A nanobody against a MarR family regulator

The surface this nanobody covers is a patch of helices and loops on a MarR family DNA-binding transcriptional regulator from Hyphomicrobiales. Nothing here has been made or tested at the bench: structures and outcomes alike are computed.

Target sequence: MTSTPDDAAVSAWVALARAYRLAFATFEARLKAENLPPMAWYDALWELEKAGEAGLRPFELEQAMLFEQYNLSRLVERLARAGLVERCPCPEDRRGQVLSITAEGKATRARMWRVYGAALAETIGGRLDDGELRLLADLLRKLG

Starting nanobody: EVQLVESGGGLVQAGGSLRLSCVASGIILSDNAMAWYRQPPGNERDWVATILDEYTLYADSVKGRFTVSRDNAKNTLYLQMNSLEPEDTATYYCWDNENKIWGQGTLVTVSS

Predicted complex (target, then binder):
């Protein structure tokens, strides 16, 4: 029936993709300027912080993260090497591990949030009023 | 045998600067995530800074005043400490997170 998309649908998609790319590039640039890790690290640290002392298995972390990771194992390795994440044996699965955030990880996440949050306020938060932001979020939730 | 040896501690007036060094042997320091911790008198050991690859991470209490760096040719980790405050008084330890090895510590005393 509708194999060809409406002009409005194409326009909305292009606008969304461009807004995402610009915002994300801004966040990454601001973090890099402070010698802070990239957004993928923030994503993982935040999900682990929300999980608390229970932590998350790698599969659970992957499902919770906002951004897809081609190689989650490498990301976790780097986080563990930096002392931001701990790996603990999983009693139920002798090959598995439970990941948990360290105090250093929480401090790093909070520092990154001050930079990332400021960038978010300047890009998305500063260009739309509260009503527009709520409407935008509502509209986007209908898409997924 | 992996060893980390800190040096550069001492007595300094508030507002002053010190540079701490940590010389590593038995490892290639640039391959590892390296960190500084400090233990104030009568308190627990607190994280100060970490360096991994190009990333430098800092505790809030030292951001903007302390800089972690390394010199690969000398296999040495540094902590440049500026604008020192009495609250920075502590024994400072070098830490290799990969091998789980502490240095012996170097005492920094910041007087009012």
């Amino acid at each position: 029936m509708t194999s060809t998309p409406d002009d409005a649908a194409v326009s909305a998609w292009v606008a969304l993709a461009r807004a995402y790319r610009l915002a994300f590039a801004t966040f990454e640039a601001r973090l890099k300027a402070e010698n802070l890790p990239p957004m993928a690290w923030y994503d993982a640290l935040w999900e682990l912080e929300k999980a608390g002392e229970a932590g998350l298995r790698p599969f659970e972390l992957e499902q919770a993260m906002l951004f897809e990771q081609y190689n989650l194992s490498r990301l976790v390795e780097r986080l563990a090497r930096a002392g931001l994440v701990e790996r603990c044996p999983c009693p139920e699965d002798r090959r598995g591990q439970v990941l948990s955030i360290t105090a250093e990880g929480k401090a790093t996440r909070a520092r990154m949030w001050r930079v990332y949050g400021a960038a978010l306020a300047e890009t998305i938060g500063g260009r739309l009023d509260d009503g527009e932001l709520r409407l935008l979020a509502d509209l986007l939730r209908k898409l997924g | 045998e992996v060893q980390l040896v800190e040096s550069g501690g001492g007595l300094v007036q508030a507002g002053g600067s010190l540079r701490l060094s940590c010389v590593a042997s038995g490892i290639i320091l640039s391959d590892n995530a390296m960190a500084w911790y400090r233990q104030p008198p009568g308190n627990e050991r607190d994280w100060v800074a970490t360096i991994l690859d190009e990333y430098t991470l800092y505790a809030d209490s030292v951001k903007g005043r302390f800089t972690v760096s390394r010199d690969n040719a000398k296999n040495t980790l540094y902590l440049q400490m500026n604008s020192l405050e009495p609250e920075d008084t502590a024994t400072y330890y070098c830490w290799d997170n990969e091998n789980k090895i502490w240095g012996q510590g170097t005492l920094v005393t910041v007087s009012s």

Numbering runs sequentially along each chain, with no antibody scheme. The nanobody's binding loops are CDR1, CDR2 and CDR3.

In the starting model, CDR2 lies across the target's N35 to P38 loop, W41, the helix bearing R78 to A82, and nearby L84 and T108. CDR1 and CDR3 meet target R81. From the binder's framework, Y37 hydrogen-bonds to target E104, W47 rests on E104 and A107, D60 forms a salt bridge with R114, and K63 sits against the similarly charged R111.

Each mutant changes the binder and is compared with the parent sequence, the best design so far.

Do L to W at position 52 and A to E at 59 in CDR2, with E to S at 98 in CDR3, leave binding unchanged? Prediction: no, it falls sharply. In the parent, binder L52 rests on target R81 and A82, E98 forms a salt bridge with R81, and A59 has no steady partner. The mutant finds no reliable placement. Added bulk or lost charge could be responsible.

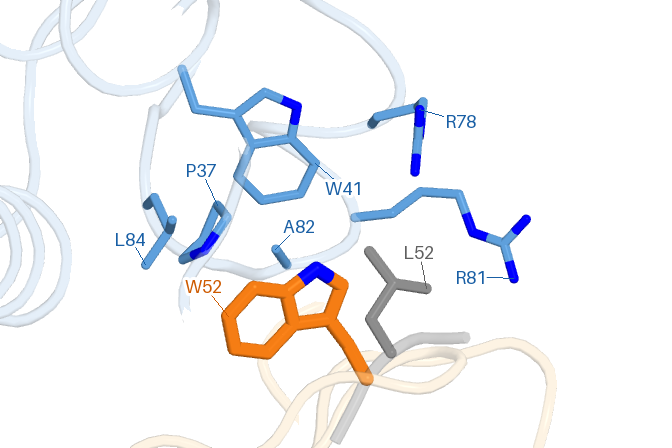
L to W at position 52 near target W41, R81 and A82, with the old side chain gray, the new one orange and target residues blue. The close-ups each come from a single predicted structure, whose polar contacts are dashed; the text goes by what most predictions agree on, which may be fewer bonds.

Weaker or stronger: the binder with N to W at position 32 and A to H at 33 in CDR1, plus A to Q at 59? Prediction: much weaker. Binder N32 and A33 only graze target R81, and A33 also A82. The mutant cannot be placed with confidence, perhaps because large rings do not fit beside this helix.

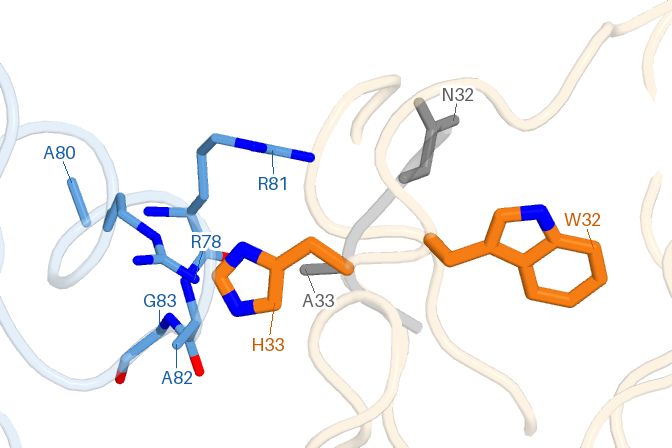
A to H at 33 and N to W at 32, overlaid on the parent's pose, near target R81 and A82.

Is the mutant with T to A at position 56 in CDR2, and N to V at 97 and E to K at 98 in CDR3, worse at binding than the parent sequence? Prediction: yes, worse, with an uncertain pose. Binder T56 makes a backbone-to-backbone hydrogen bond with target N35, and N97 bonds to the backbone of A80 and R81. Lysine at 98 would face R81 with a like charge, though no change is isolated.

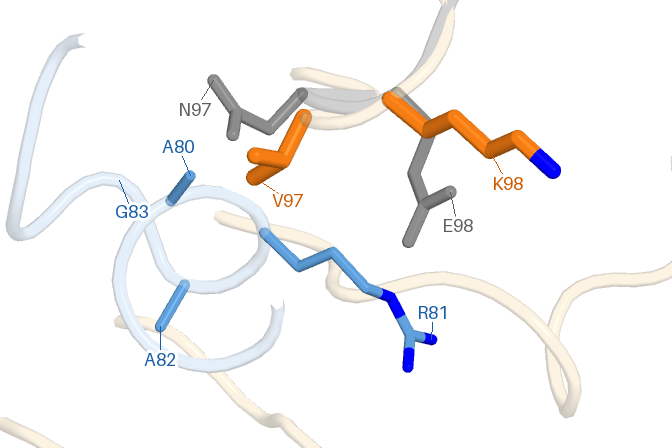
N to V at 97 and E to K at 98, overlaid on the parent's pose, near target A80 and R81.

Do D to N at position 31 in CDR1, L to N at 57 in CDR2 and N to V at 97 leave binding unchanged? Prediction: no, it drops steeply, and no dependable pose emerges. Binder D31 has a hydrogen bond to target R81 involving backbone, while L57 nestles against P37, L84 and T108. Polar asparagine may suit that largely greasy patch poorly.

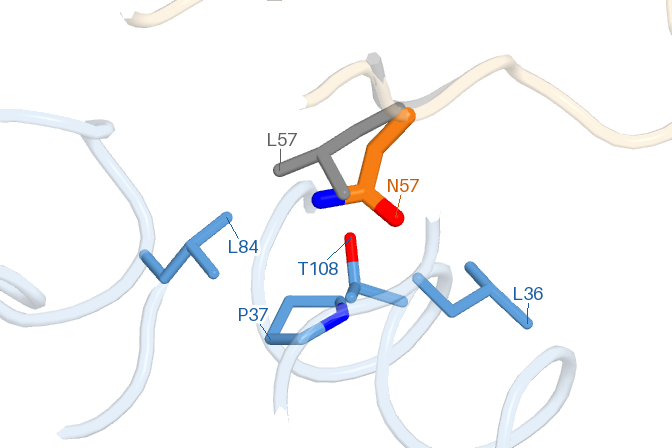
L to N at 57, overlaid on the parent's pose, near target P37, L84 and T108.

Weaker or stronger: the binder with T to F at position 50, L to F at 57 and A to K at 59, all in CDR2? Prediction: far weaker. Binder T50 only brushes target A82, while L57 already occupies its patch. The new rings may crowd the interface, but without a trustworthy pose that remains a guess.

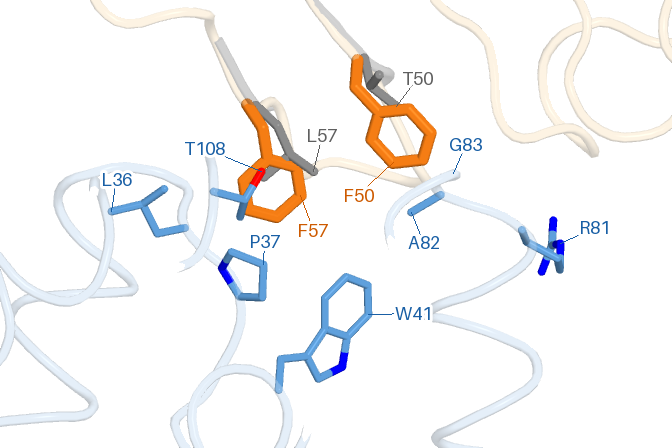
L to F at 57 and T to F at 50, overlaid on the parent's pose, near target P37, A82 and T108.

Is the mutant with N to K at position 32, L to W at 52 and Y to I at 55 a poorer binder than the parent sequence? Prediction: yes, by far, and its placement is unresolved. Binder Y55, in CDR2, lies against target L36, P37, P38 and W41. Isoleucine lacks its flat face, and lysine at 32 brings positive charge near R81; either might contribute.

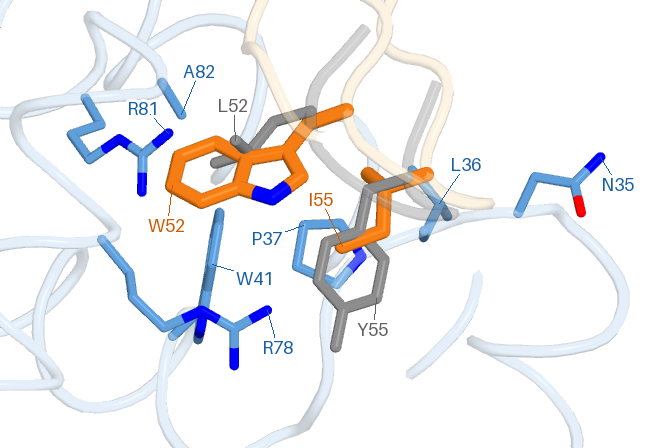
Y to I at 55 and L to W at 52 near target P37, W41 and R81.

Does Y to G at position 55 alone leave binding unchanged? Prediction: no, it goes down. The ring's contacts vanish, and glycine merely skims target N35. Neighbors partly fill in: binder E54 settles on P37 and W41, and L52 gains W41 while leaving A82. Aromatic rings pack well on proline and tryptophan, and this rearrangement seems an incomplete substitute.

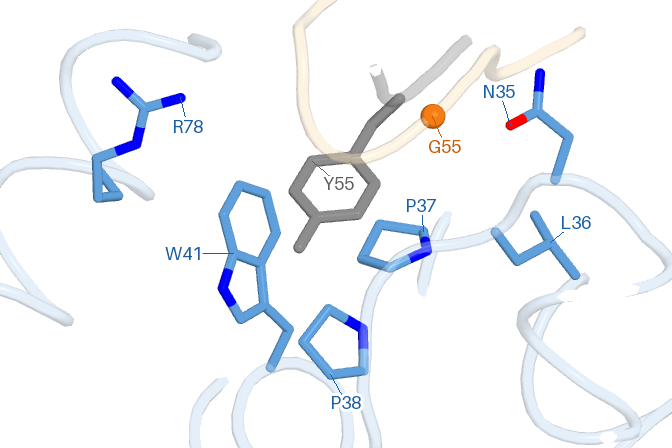
Y to G at 55 near target L36, P37, P38 and W41.

Weaker or stronger: the binder with only E to S at position 98? Prediction: much weaker, with no convincing pose. Glutamate both lies along target R81 and pairs with its charge, whereas serine is short and neutral. This change could suffice to explain the first mutant's result.

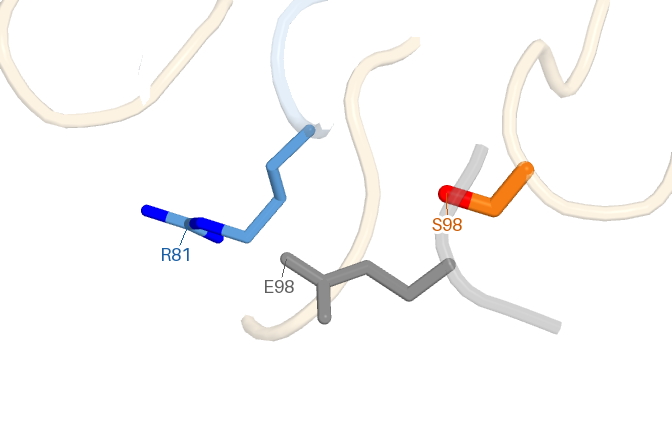
E to S at 98 beside target R81.

Is the mutant with D to E at position 53 and Y to F at 55 in CDR2, plus N to F at 97, worse at binding than the parent sequence? Prediction: yes, far worse, with no settled placement. Binder D53 forms a salt bridge with target R78. Its charge and the ring at 55 are retained, so suspicion falls on the bulky replacement for hydrogen-bonding N97, without proof.

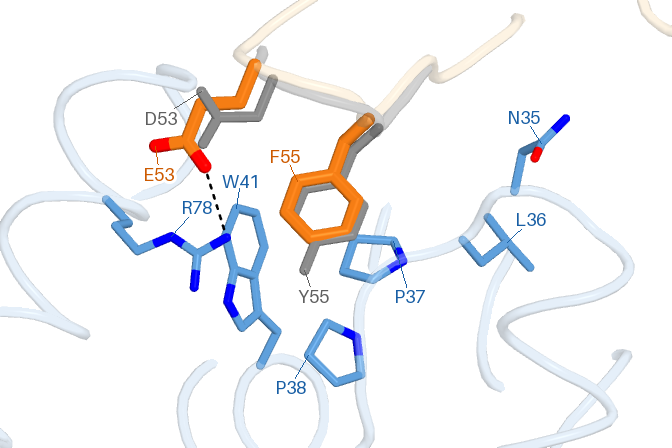
Y to F at 55 and D to E at 53 near target P37, W41 and R78.

Does L to Y at position 52 leave binding unchanged? Prediction: no, it goes up. Tyrosine keeps leucine's contacts with target R81 and A82 and also reaches W41 and R78. Its ring probably fills the space between the tryptophan and the arginine side chains more fully. This mutant becomes the parent sequence.

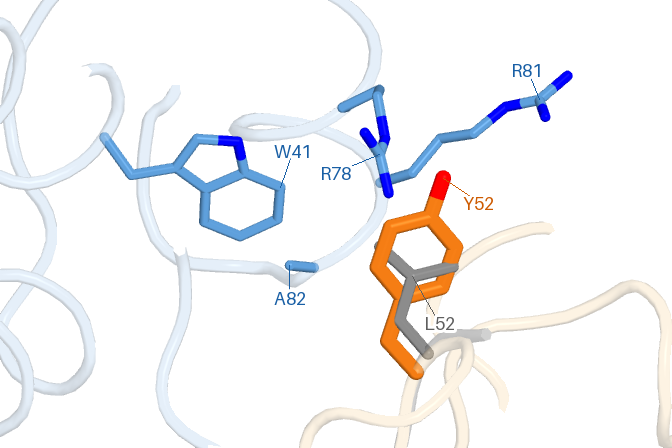
L to Y at 52 among target W41, R78, R81 and A82.

Weaker or stronger: the binder with A to F at position 33, Y to D at 52 and L to T at 57? Prediction: far weaker, and the pose is unreliable. The changes remove the ring lying on target W41, shrink the side chain facing L84 and add bulk near R81. Their effects cannot be separated.

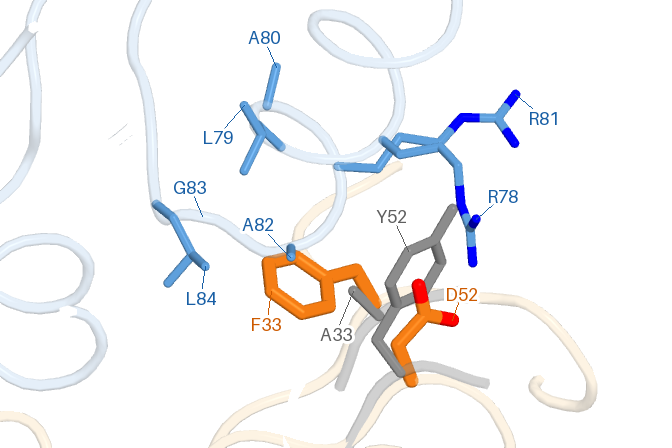
Y to D at 52 and A to F at 33, overlaid on the parent's pose, near target R78, R81 and A82.

Is the mutant with Y to E at position 55 a poorer binder than the parent sequence? Prediction: yes, much poorer. The ring covering target L36, P37, P38 and W41 gives way to a charge, and no credible pose remains. Burying a carboxylate against this nonpolar surface is likely costly.

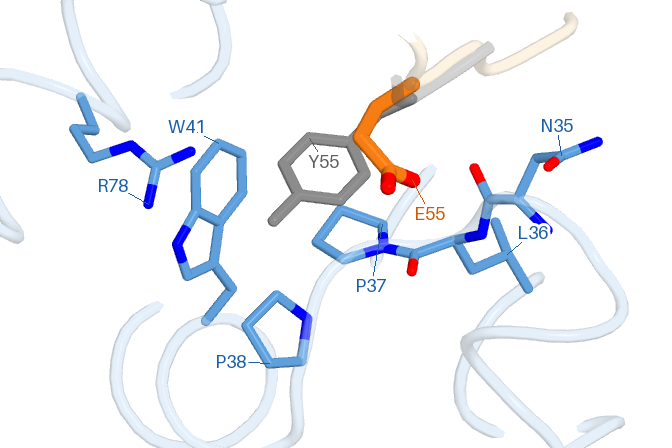
Y to E at 55, overlaid on the parent's pose, near target P37, P38 and W41.

Does T to Q at position 56 leave binding unchanged? Prediction: no, it goes down. The backbone hydrogen bond with target N35 fades to a faint touch. Threonine's branched side chain may help hold CDR2 in shape, so even a backbone contact can depend on the side chain.

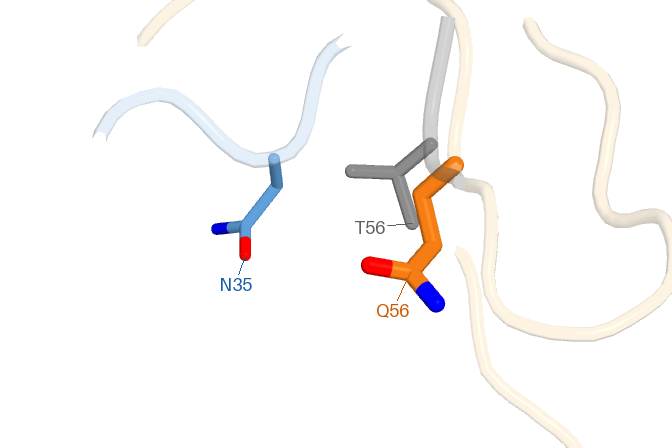
T to Q at 56 beside target N35.

Weaker or stronger: the binder with A to V at position 33? Prediction: much weaker. Alanine only grazes target R81 and A82, yet with valine the complex cannot be modelled confidently. A light contact here seems to mean little spare room.

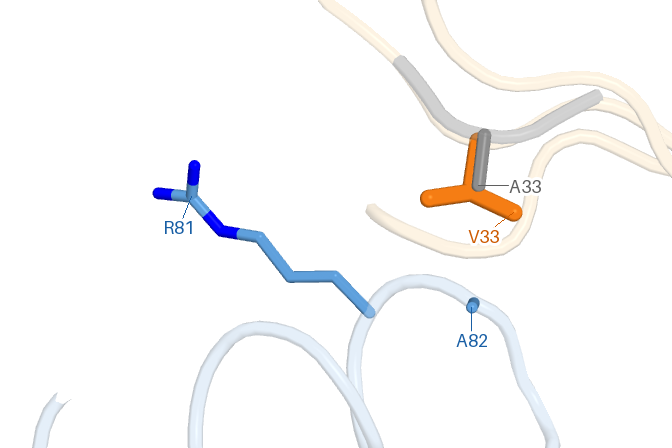
A to V at 33, overlaid on the parent's pose, near target R81 and A82.

Is the mutant with Y to F at position 52, D to E at 53 and N to V at 97 worse at binding than the parent sequence? Prediction: no, it is better. Binder F52 stays on target W41, R81 and A82 but eases off R78, whose salt bridge E53 preserves. V97 gives up the hydrogen bonding and just brushes R81, A82 and G83. These contacts do not explain the gain. All three changes carry forward.

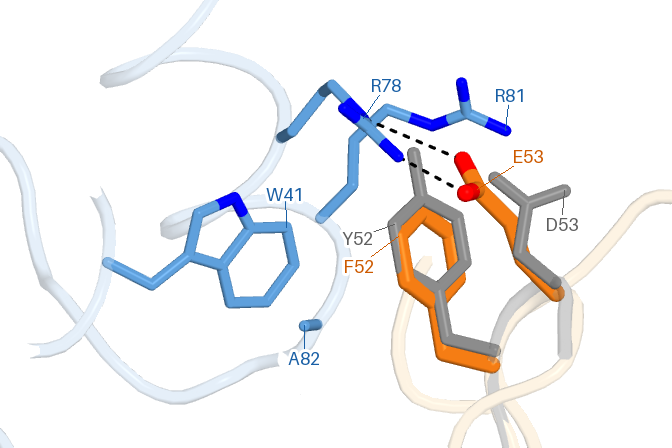
Y to F at 52 and D to E at 53 near target W41, R78, R81 and A82.

Does E to D at position 98 leave binding unchanged? Prediction: no, it goes down. Aspartate keeps the salt bridge with target R81 but no longer lies along it, and binder T56 loses its backbone bond to N35. The shorter acid seems to fit less well in this parent.

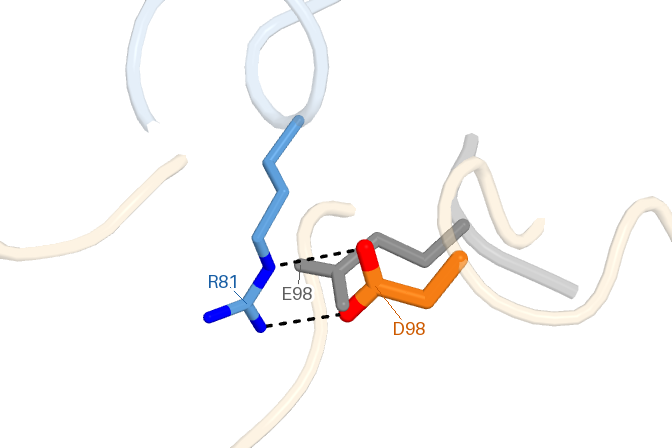
E to D at 98 beside target R81.

Weaker or stronger: the binder with A to G at position 33, V to N at 97 and E to D at 98? Prediction: stronger. Binder N97 again bonds to the backbone of target A80 and R81, D98 holds the salt bridge, and G33 only skims R81. T56 trades its backbone-to-backbone bond for another hydrogen bond to N35. Since aspartate alone is predicted to weaken binding, the accompanying changes presumably offset or accommodate it. This becomes the parent sequence.

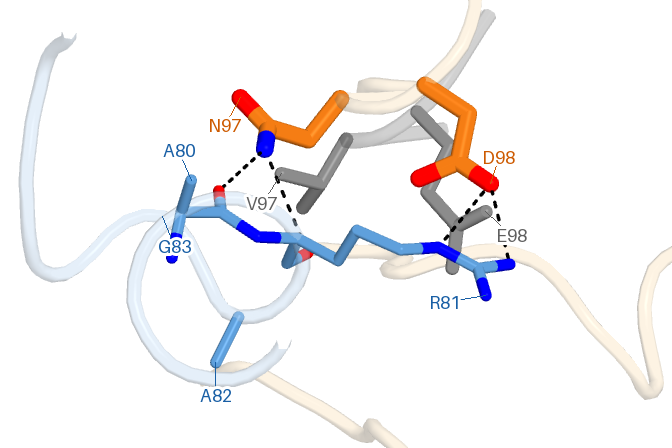
V to N at 97 and E to D at 98 near target A80, R81 and A82.

Is the mutant with F to W at position 52, E to T at 54 in CDR2 and D to N at 98 a poorer binder than the parent sequence? Prediction: yes, far poorer. The pose shifts, with binder W52 keeping target W41 and A82 but exchanging R78 and R81 for P37, L84 and T108. Binder T54 gains a hydrogen bond to N35, N32 and G33 bond to R81, and W47 meets R111. However, neutral N98 loses the salt bridge, D31 lets go of R81, and binder Y37 leaves target E104. The new contacts apparently cannot repay these losses.

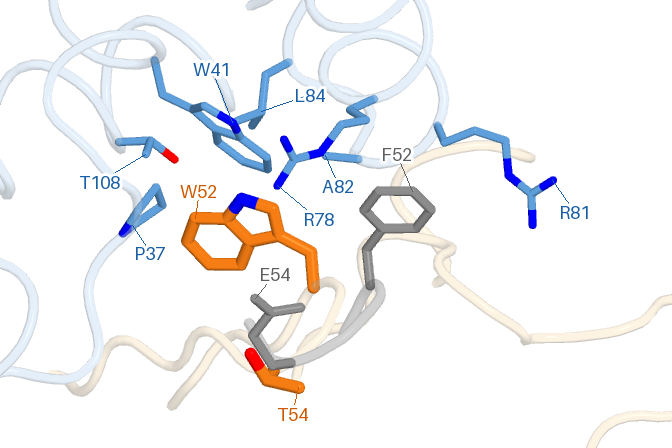
F to W at 52 and E to T at 54 near target P37, W41, A82 and L84.

The best design overall carries G33, F52, E53 and D98, with N97 restored. It is predicted to bind far better than the start, through a confidently modelled interface.

Final nanobody: EVQLVESGGGLVQAGGSLRLSCVASGIILSDNGMAWYRQPPGNERDWVATIFEEYTLYADSVKGRFTVSRDNAKNTLYLQMNSLEPEDTATYYCWDNDNKIWGQGTLVTVSS

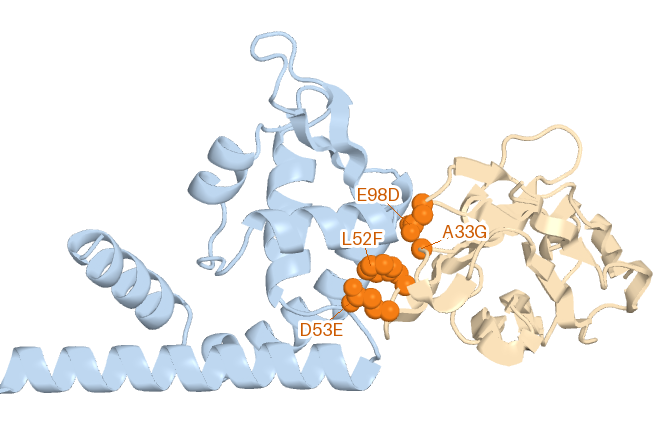
The whole final complex, with the target pale blue, the binder pale orange and side chains that differ from the start as orange spheres.

The predictions favor a binder with ring packing in CDR2 and acids facing the target's arginines. Position 52 does best with phenylalanine or tyrosine among target W41, R78, R81 and A82. Position 55 favors tyrosine on the proline-rich loop, and 56 threonine beside N35. Leucine at 57 covers P37, L84 and T108, though it is never changed alone.

Target R78 pairs with an acid at binder position 53, and R81 with one at 98, where the preferred length depends on the other changes. Asparagine at 97 supplies hydrogen bonding, although valine can be tolerated, and position 33 favors glycine or alanine. Binder D31 and framework Y37, W47, D60 and K63 complete the interface, their separate contributions untested.

The predictions argue against bulk at 33, glycine or glutamate at 55, glutamine at 56 and loss of the negative charge at 98. Tryptophan at 52 also merits caution: every mutant carrying it is predicted to bind much worse, though always alongside other changes.